Mutating a minibinder against Cas2

The target is the CRISPR-associated endoribonuclease Cas2.

Target sequence: MKKQLTYNYAFVFYDVNEKRVQKVFKICKKYLSHFQFSVFRGEITPSKLIELKTELNKIINKNEDFICIIKLMNDNVFGEEILGKRDEVTGEDLII

Starting binder sequence: PPPSPEEREVMGQILRAARRLVRRRGAADSREVRRILRRIENAPDARSAILGLIELMEALRRQQ

In silico complex, binder last:
């Protein structure tokens, strides 16, 4: 597995308390396209993804909320190659 | 066609995320949750794994 892979696509899945869900939705919509329910996806640079994570961290409750970010090279995950690796240590980690 | 090594890696990330979510929610003993996790484990591609994760998230919301 190569450590130097660059990503420009992400999926974001979340399961957050109802009192915060509207805010999380609005934040995610600023950076990604709504896919279904609590799932967003789309092209995003690493710097914009950091901005997204920063905004989310300001409002979530670490004891109750769950957000998962999966980083990909492109959007062909559904029948093509998908790449998310070394930098994806954070891709399988929960946002604190 | 069978998933590429890269797609398999994403499928693994999805499964690991699902297992972490179940542990955080304390739902490991739920029959419905275990069934959905097994479907994610056995998903034939990343699309199916993602749809399974969505189903899991819905199930967890209903239980808590």
């Amino acid at each position: 597995m190569k450590k130097q892979l660059t990503y420009n696509y992400a999926f974001v899945f979340y399961d957050v308390n109802e009192k915060r869900v509207q805010k999380v939705f609005k934040i995610c919509k600023k950076y990604l396209s709504h896919f279904q329910f609590s799932v967003f996806r789309g092209e995003i640079t690493p710097s914009k993804l950091i901005e997204l994570k920063t905004e989310l961290n300001k409002i979530i409750n670490k004891n109750e909320d769950f957000i998962c970010i999966i980083k990909l090279m492109n959007d062909n995950v559904f029948g093509e190659e998908i790449l998310g690796k070394r930098d994806e240590v954070t891709g399988e980690d929960l946002i604190i | 066609p069978p998933p590429s090594p890269e797609e398999r890696e994403v499928m693994g990330q999805i499964l690991r995320a699902a297992r972490r979510l179940v542990r955080r929610r304390g739902a490991a003993d739920s029959r419905e949750v275990r069934r959905i996790l097994r479907r994610i484990e056995n998903a034939p591609d990343a699309r199916s794994a993602i749809l399974g994760l969505i189903e899991l998230m819905e199930a967890l919301r209903r239980q808590q």

None of these binders has been made or tested, so every structure and binding effect described here is a computed prediction.

Step 1. Put simply, L53K is predicted to make the binder stick to the target far less tightly. Leu53, on binder helix 3, rests against the target's Phe13, and with lysine there the binder has no reliable placement. The likely cause is the cost of burying a charge against an aromatic ring with no acidic partner. The starting design is kept.

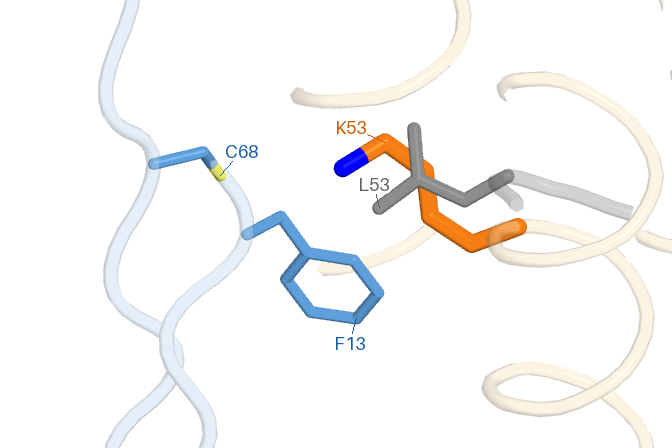
Close-up of L53K, with the old side chain in gray, the new one in orange and target residues Phe13 and Cys68 in blue. Dashes in these pictures mark polar contacts in a single prediction; only those that persist from model to model count as bonds in the text.

Step 2. With L21M, predicted binding holds about steady. Leu21, on binder helix 1, touches the target's Asp15 and Phe66. Methionine keeps Phe66 and trades Asp15 for Phe13 as the binder shifts. One hydrophobic side chain seems to serve about as well as the other, and the mutation is not carried forward.

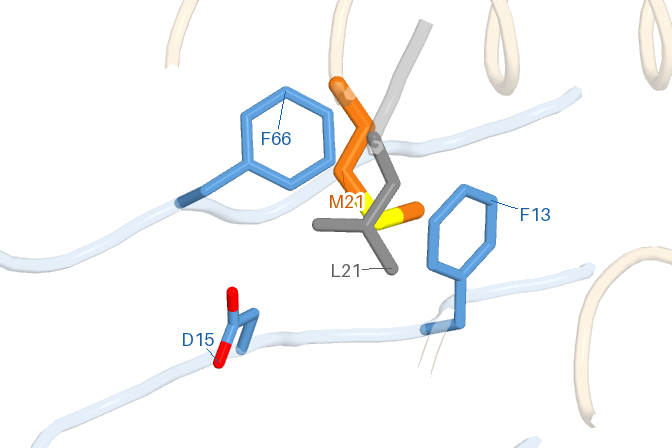
L21M beside target residues Phe13, Asp15 and Phe66.

Step 3. Under the L21I variant, interaction with the target is expected to be largely unaffected. Isoleucine holds on to target Phe66 but leaves Asp15. The binder moves, bringing its Met57 against target Val39 and its Arg61 against target Phe37, while its Arg24 loses a hydrogen bond to the backbone of target Lys62. These gains and losses may cancel, and the starting design stays.

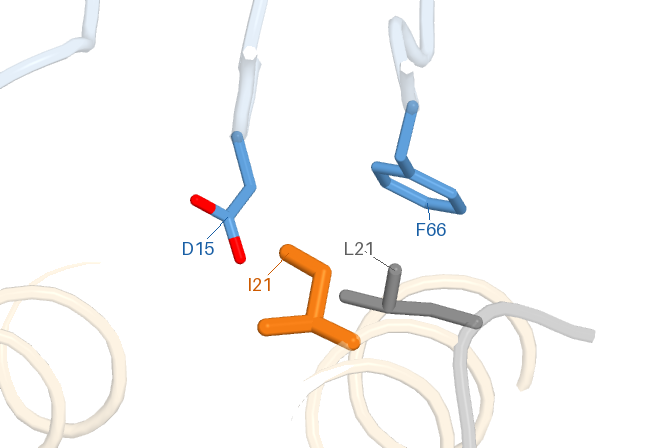
L21I with target residues Asp15 and Phe66.

Step 4. If E6V/E7M/R16H/R61L is applied to the binder, predicted binding goes down sharply. Glu6 and Arg16 on helix 1 and Arg61 on helix 3 have no lasting contact with the target, and Glu7 on helix 1 only grazes target Val77 and Ile82. Even so, the variant has no dependable bound arrangement. The contacts do not explain this, and no single mutation can be blamed. All four are dropped.

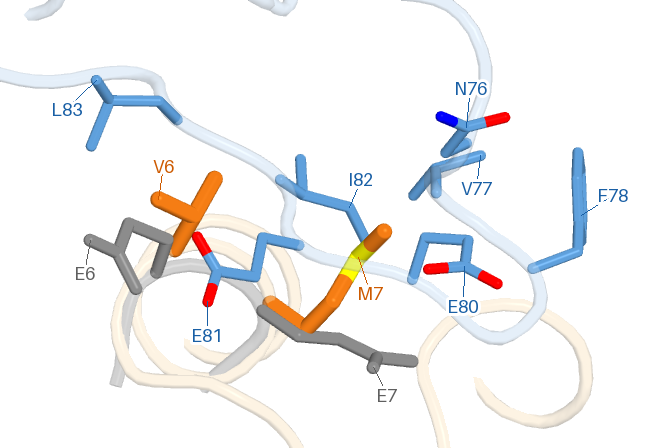
E6V/E7M, with the variant laid onto the earlier design's pose, near target residues including Val77, Phe78 and Ile82.

Step 5. Trying M57K leaves binding about the same, per the model. Met57, on binder helix 3, only brushes the target's Phe13, Tyr14 and Ser38. Lysine lies against Phe13, Asp15 and Ser38 and forms a hydrogen bond with that serine, while binder Leu21 also reaches Phe13. The cost of stripping water from a charged group may offset these added contacts. Methionine is retained.

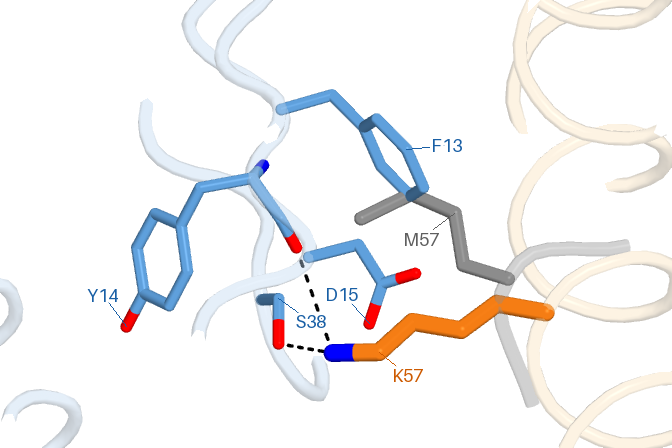
M57K among target residues Phe13, Tyr14, Asp15 and Ser38.

Step 6. In short, E6Y/V10I/L21V/E55D is predicted to make the binder stick more tightly. On helix 1, Tyr6 meets target Met73, where glutamate had no stable partner. Ile10 keeps valine's contact with target Leu72 and adds Ile70 and Val89, while Val21 touches target Asp15 and Phe66 as leucine did. Position 55, on helix 3, has no regular contact before or after. As the binder resettles, its Arg25 lies against target Asp15 and its Arg61 against target Phe37, though its Arg24 loses the hydrogen bond to target Lys62. Broader hydrophobic packing early in helix 1 is a plausible explanation, but the mutations come together and none can claim the credit. This becomes the best design so far.

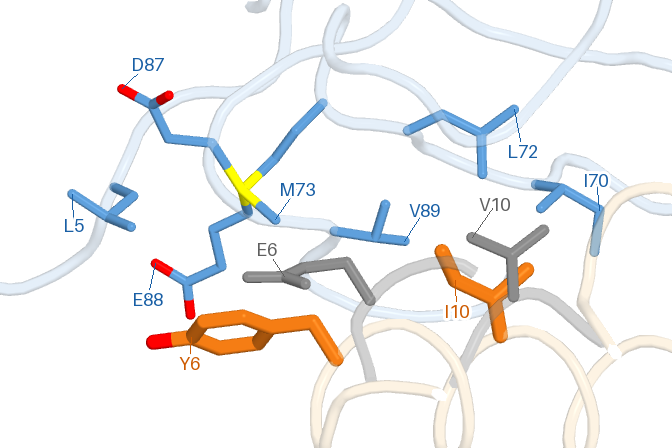
E6Y/V10I with target residues including Ile70, Leu72, Met73 and Val89.

Step 7. With I50T, modelled binding weakens relative to the best design so far. Ile50, on binder helix 3, sits against target Phe11, and the threonine variant cannot be placed with any certainty. Threonine branches like isoleucine but is smaller and carries a hydroxyl, so it probably offers the ring too little nonpolar surface. Ile50 stays.

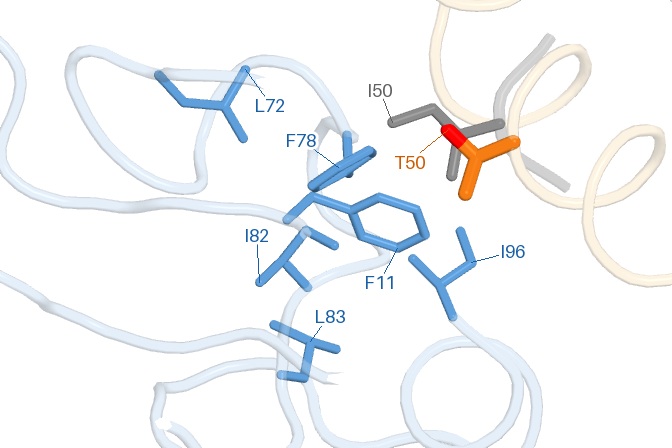
I50T near target residues including Phe11, Leu72 and Phe78.

Step 8. Under the L53R variant, interaction with the target is predicted to be strongly disfavoured. Binder Leu53 still lies on target Phe13 in the best design so far, whereas arginine leaves no well-defined complex. Together with the lysine in step 1, this suggests that the site tolerates a long, positively charged side chain poorly. Leucine is kept.

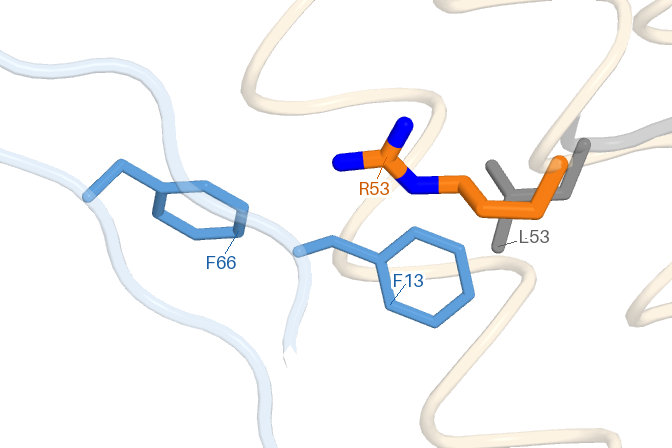
L53R beside target residues Phe13 and Phe66.

Step 9. If I50Y is applied, computed binding goes down. Tyrosine preserves the contact with target Phe11, adds Phe78 and forms a hydrogen bond to target Arg41. The binder shifts, so that its Leu53 reaches Phe11 and its Ile10 leaves target Val89. New contacts need not mean a better fit: making room for the ring may cost more than they return. The mutation is set aside.

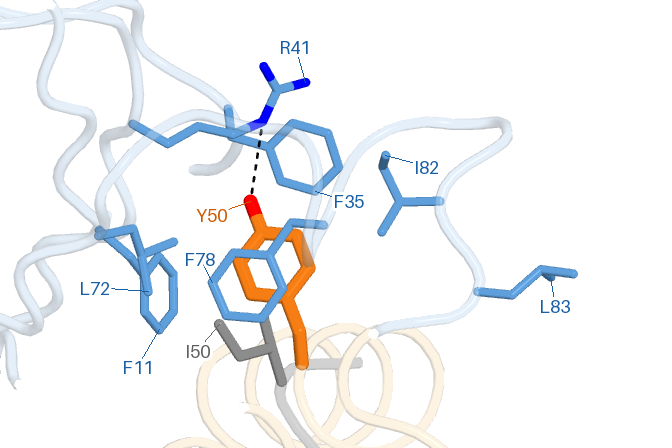
I50Y among target residues including Phe11, Arg41 and Phe78.

Step 10. When I50W is tried, binding drops, per the model. Isoleucine's packing against target Phe11 gives way to an uncertain placement of the whole binder. Tryptophan is largely hydrophobic, so its size and flat shape are the likelier problem, in line with the tyrosine result. The best design so far is unchanged.

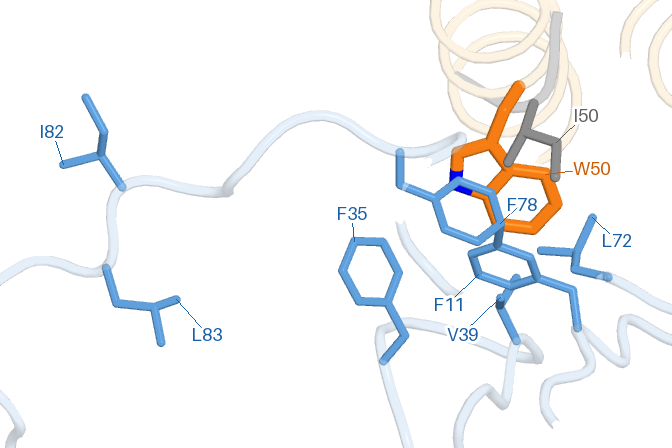
I50W with target residues including Phe11, Phe35, Val39 and Phe78.

Step 11. Put simply, R25M is expected to make the binder hold the target far less tightly. Arg25, on binder helix 1, lies against target Asp15 and forms a salt bridge with it. Methionine is also long and flexible but has no charge to pair with the carboxylate, and no convincing bound position emerges. The salt bridge appears to be an important anchor, and Arg25 remains.

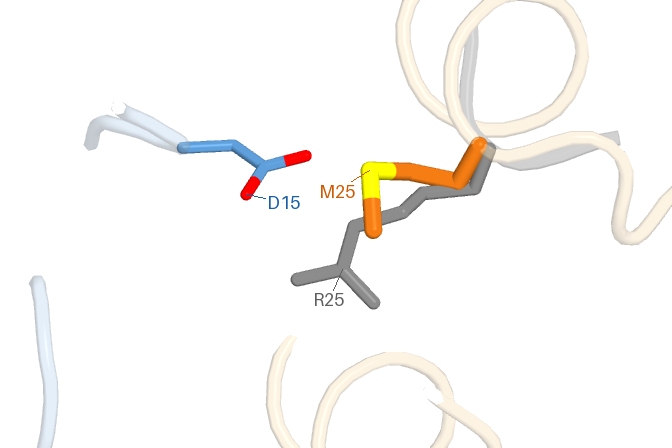
R25M and target residue Asp15, with the variant laid onto the earlier design's pose.

Step 12. With I14A, predicted binding improves greatly. Ile14, on binder helix 1, presses on target Ile70, which alanine only skims. The binder repositions, and its Met57 gains contact with target Phe66 while its Ile10 loses target Val89. A reasonable inference is that the bulky isoleucine props the helix away from a better seating, so trimming it helps the rest of the interface. This variant is now the best design so far.

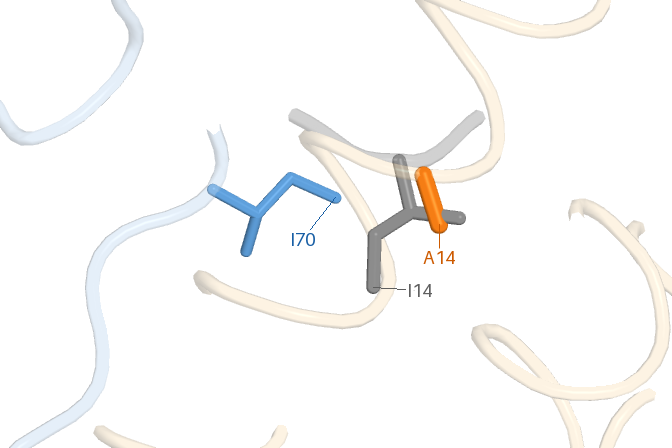
I14A next to target residue Ile70.

Step 13. Under the P5L variant, the modelled interaction is essentially unaffected. Position 5 lies at the start of binder helix 1, where neither proline nor leucine makes a persistent contact with the target. A larger hydrophobic side chain presumably adds little when it has nothing to rest against. Pro5 is kept.

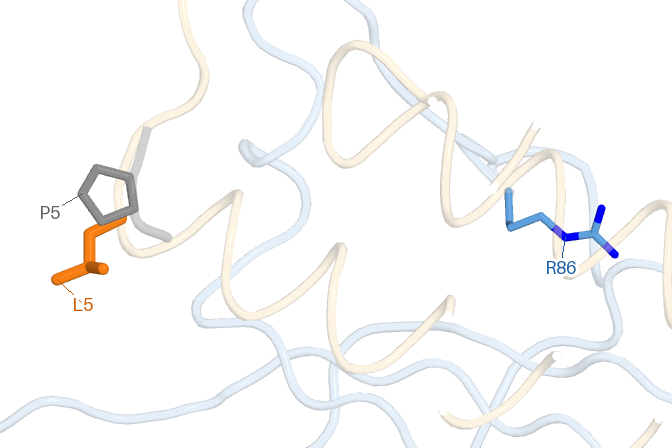
P5L with target residue Arg86.

Step 14. If A14Q is applied to the binder, binding is predicted to fall steeply. Ala14 makes only glancing contact with target Ile70, and the glutamine variant has no trustworthy docked position. Glutamine restores bulk and brings a polar amide toward a hydrophobic residue. Since alanine outperforms both isoleucine and glutamine, small size seems to be what matters here. Ala14 stays.

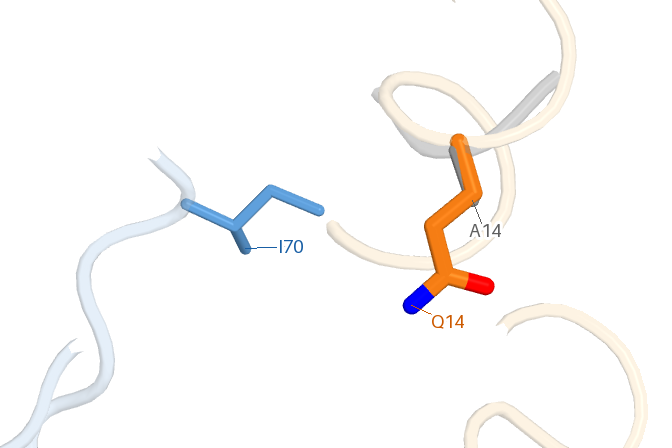
A14Q next to target residue Ile70.

Step 15. Trying I50L makes binding drop sharply, per the model. In the best design so far, Ile50 touches target Phe11 and Leu72, whereas leucine touches Phe11 and Phe78. Further along helix 3, binder Ile54 moves from target Phe13 to Phe11, and binder Met57 loses target Phe66. Leucine and isoleucine differ only in where they branch, so exact shape seems to matter, although these modest contact changes do not fully explain so large a loss. Isoleucine is retained.

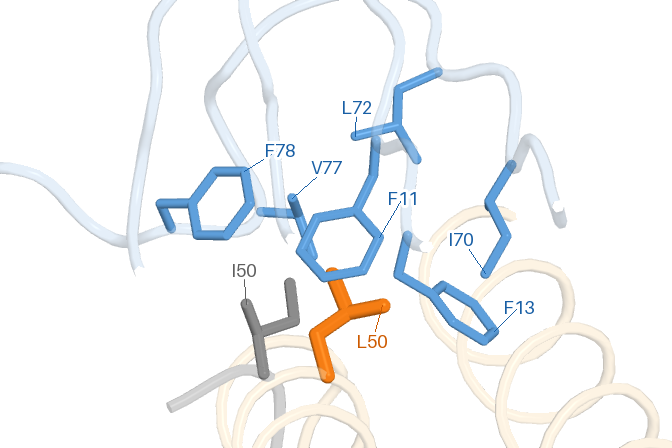
I50L among target residues including Phe11, Phe13, Leu72 and Phe78.

Step 16. In plain terms, A46Y is predicted to make the binder stick more tightly. Ala46, on binder helix 3, has no consistent contact with the target, but tyrosine reaches target Leu72. The binder adjusts its position, and its Ile10 gains contact with target Ile70. The ring probably covers hydrophobic surface that alanine is too short to reach. The mutation joins the best design so far.

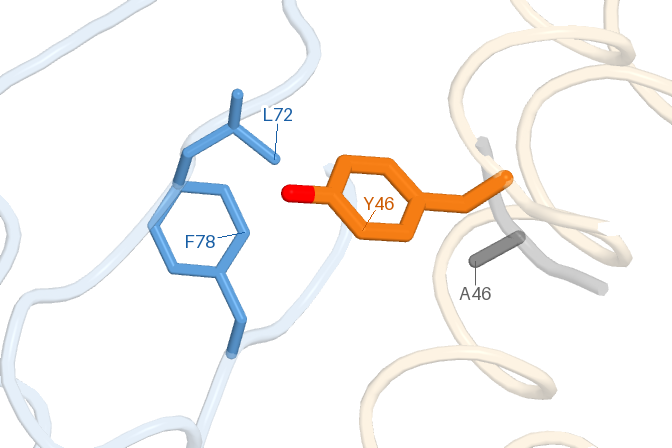
A46Y beside target residues Leu72 and Phe78.

Step 17. With A17Q, predicted binding weakens greatly. Ala17, on binder helix 1, sits against target Cys68. Glutamine does too, but the binder is displaced: its Arg24 loses a hydrogen bond to the backbone of target Asn63, and its Ile54 no longer rests on target Gln36. Binder Tyr46 gains packing against target Phe78 and a hydrogen bond to its backbone, evidently without making up the difference. The longer, polar side chain likely acts as a wedge where a methyl group fits. Ala17 is kept.

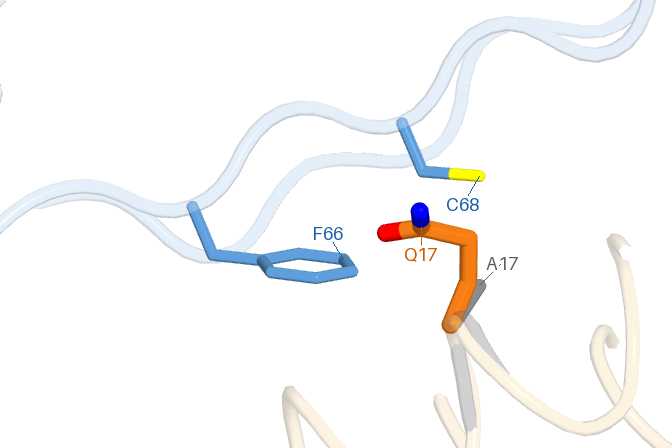
A17Q with target residues Phe66 and Cys68, the old binder laid onto the new pose.

The best design overall comes from step 16 and carries E6Y/V10I/I14A/L21V/A46Y/E55D. It is predicted to bind far better than the starting design, and its interface is modelled with confidence.

Final binder sequence: PPPSPYEREIMGQALRAARRVVRRRGAADSREVRRILRRIENAPDYRSAILGLIDLMEALRRQQ

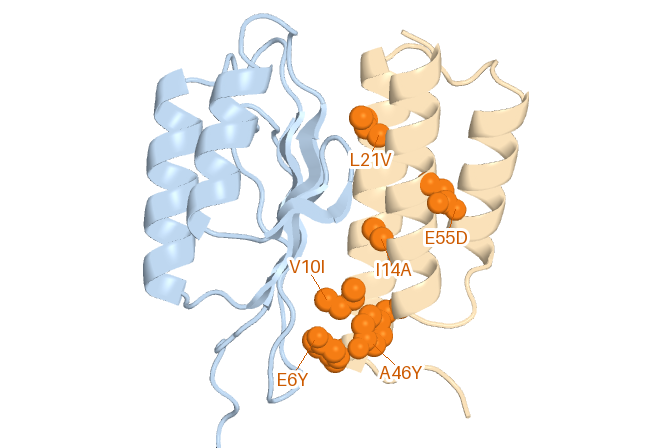
The whole final complex, with the target in pale blue, the binder in pale orange and the side chains that differ from the start as orange spheres.

For Cas2, the predictions favour a binder that lays two helices across the target's largely hydrophobic strands. On helix 3, they favour well-fitted nonpolar side chains: Ile50 against target Phe11, Leu53 against Phe13, Ile54 against Phe13, Phe35 and Gln36, and Met57 against Phe13, Tyr14 and Phe66. Position 50 is especially selective, with isoleucine preferred over threonine, tyrosine, tryptophan and even leucine. At either end of this row, binder Tyr46 covers target Leu72 and binder Arg61 meets target Phe37.

On helix 1, the predictions favour alanine at positions 14 and 17, facing target Ile70 and Cys68, and a positively charged Arg25 to pair with target Asp15. Binder position 21, against target Phe66, accepts several medium-sized hydrophobic residues. Other contacts belong to the final model but are never varied alone. Binder Ile10 rests on target Ile70 and Leu72, and binder Tyr6 forms a hydrogen bond to the backbone of target Met73. Binder Arg20 and Arg24 lie against target Phe66 and Ile96, with Arg24 also bonding to the target backbone at Asn63 and Glu64.

The predictions argue against a positive charge at binder position 53, a change of shape at 50, added bulk at 14 or 17, and loss of the charge at 25. They favour extra contacts only where the rest of the binder can stay well seated.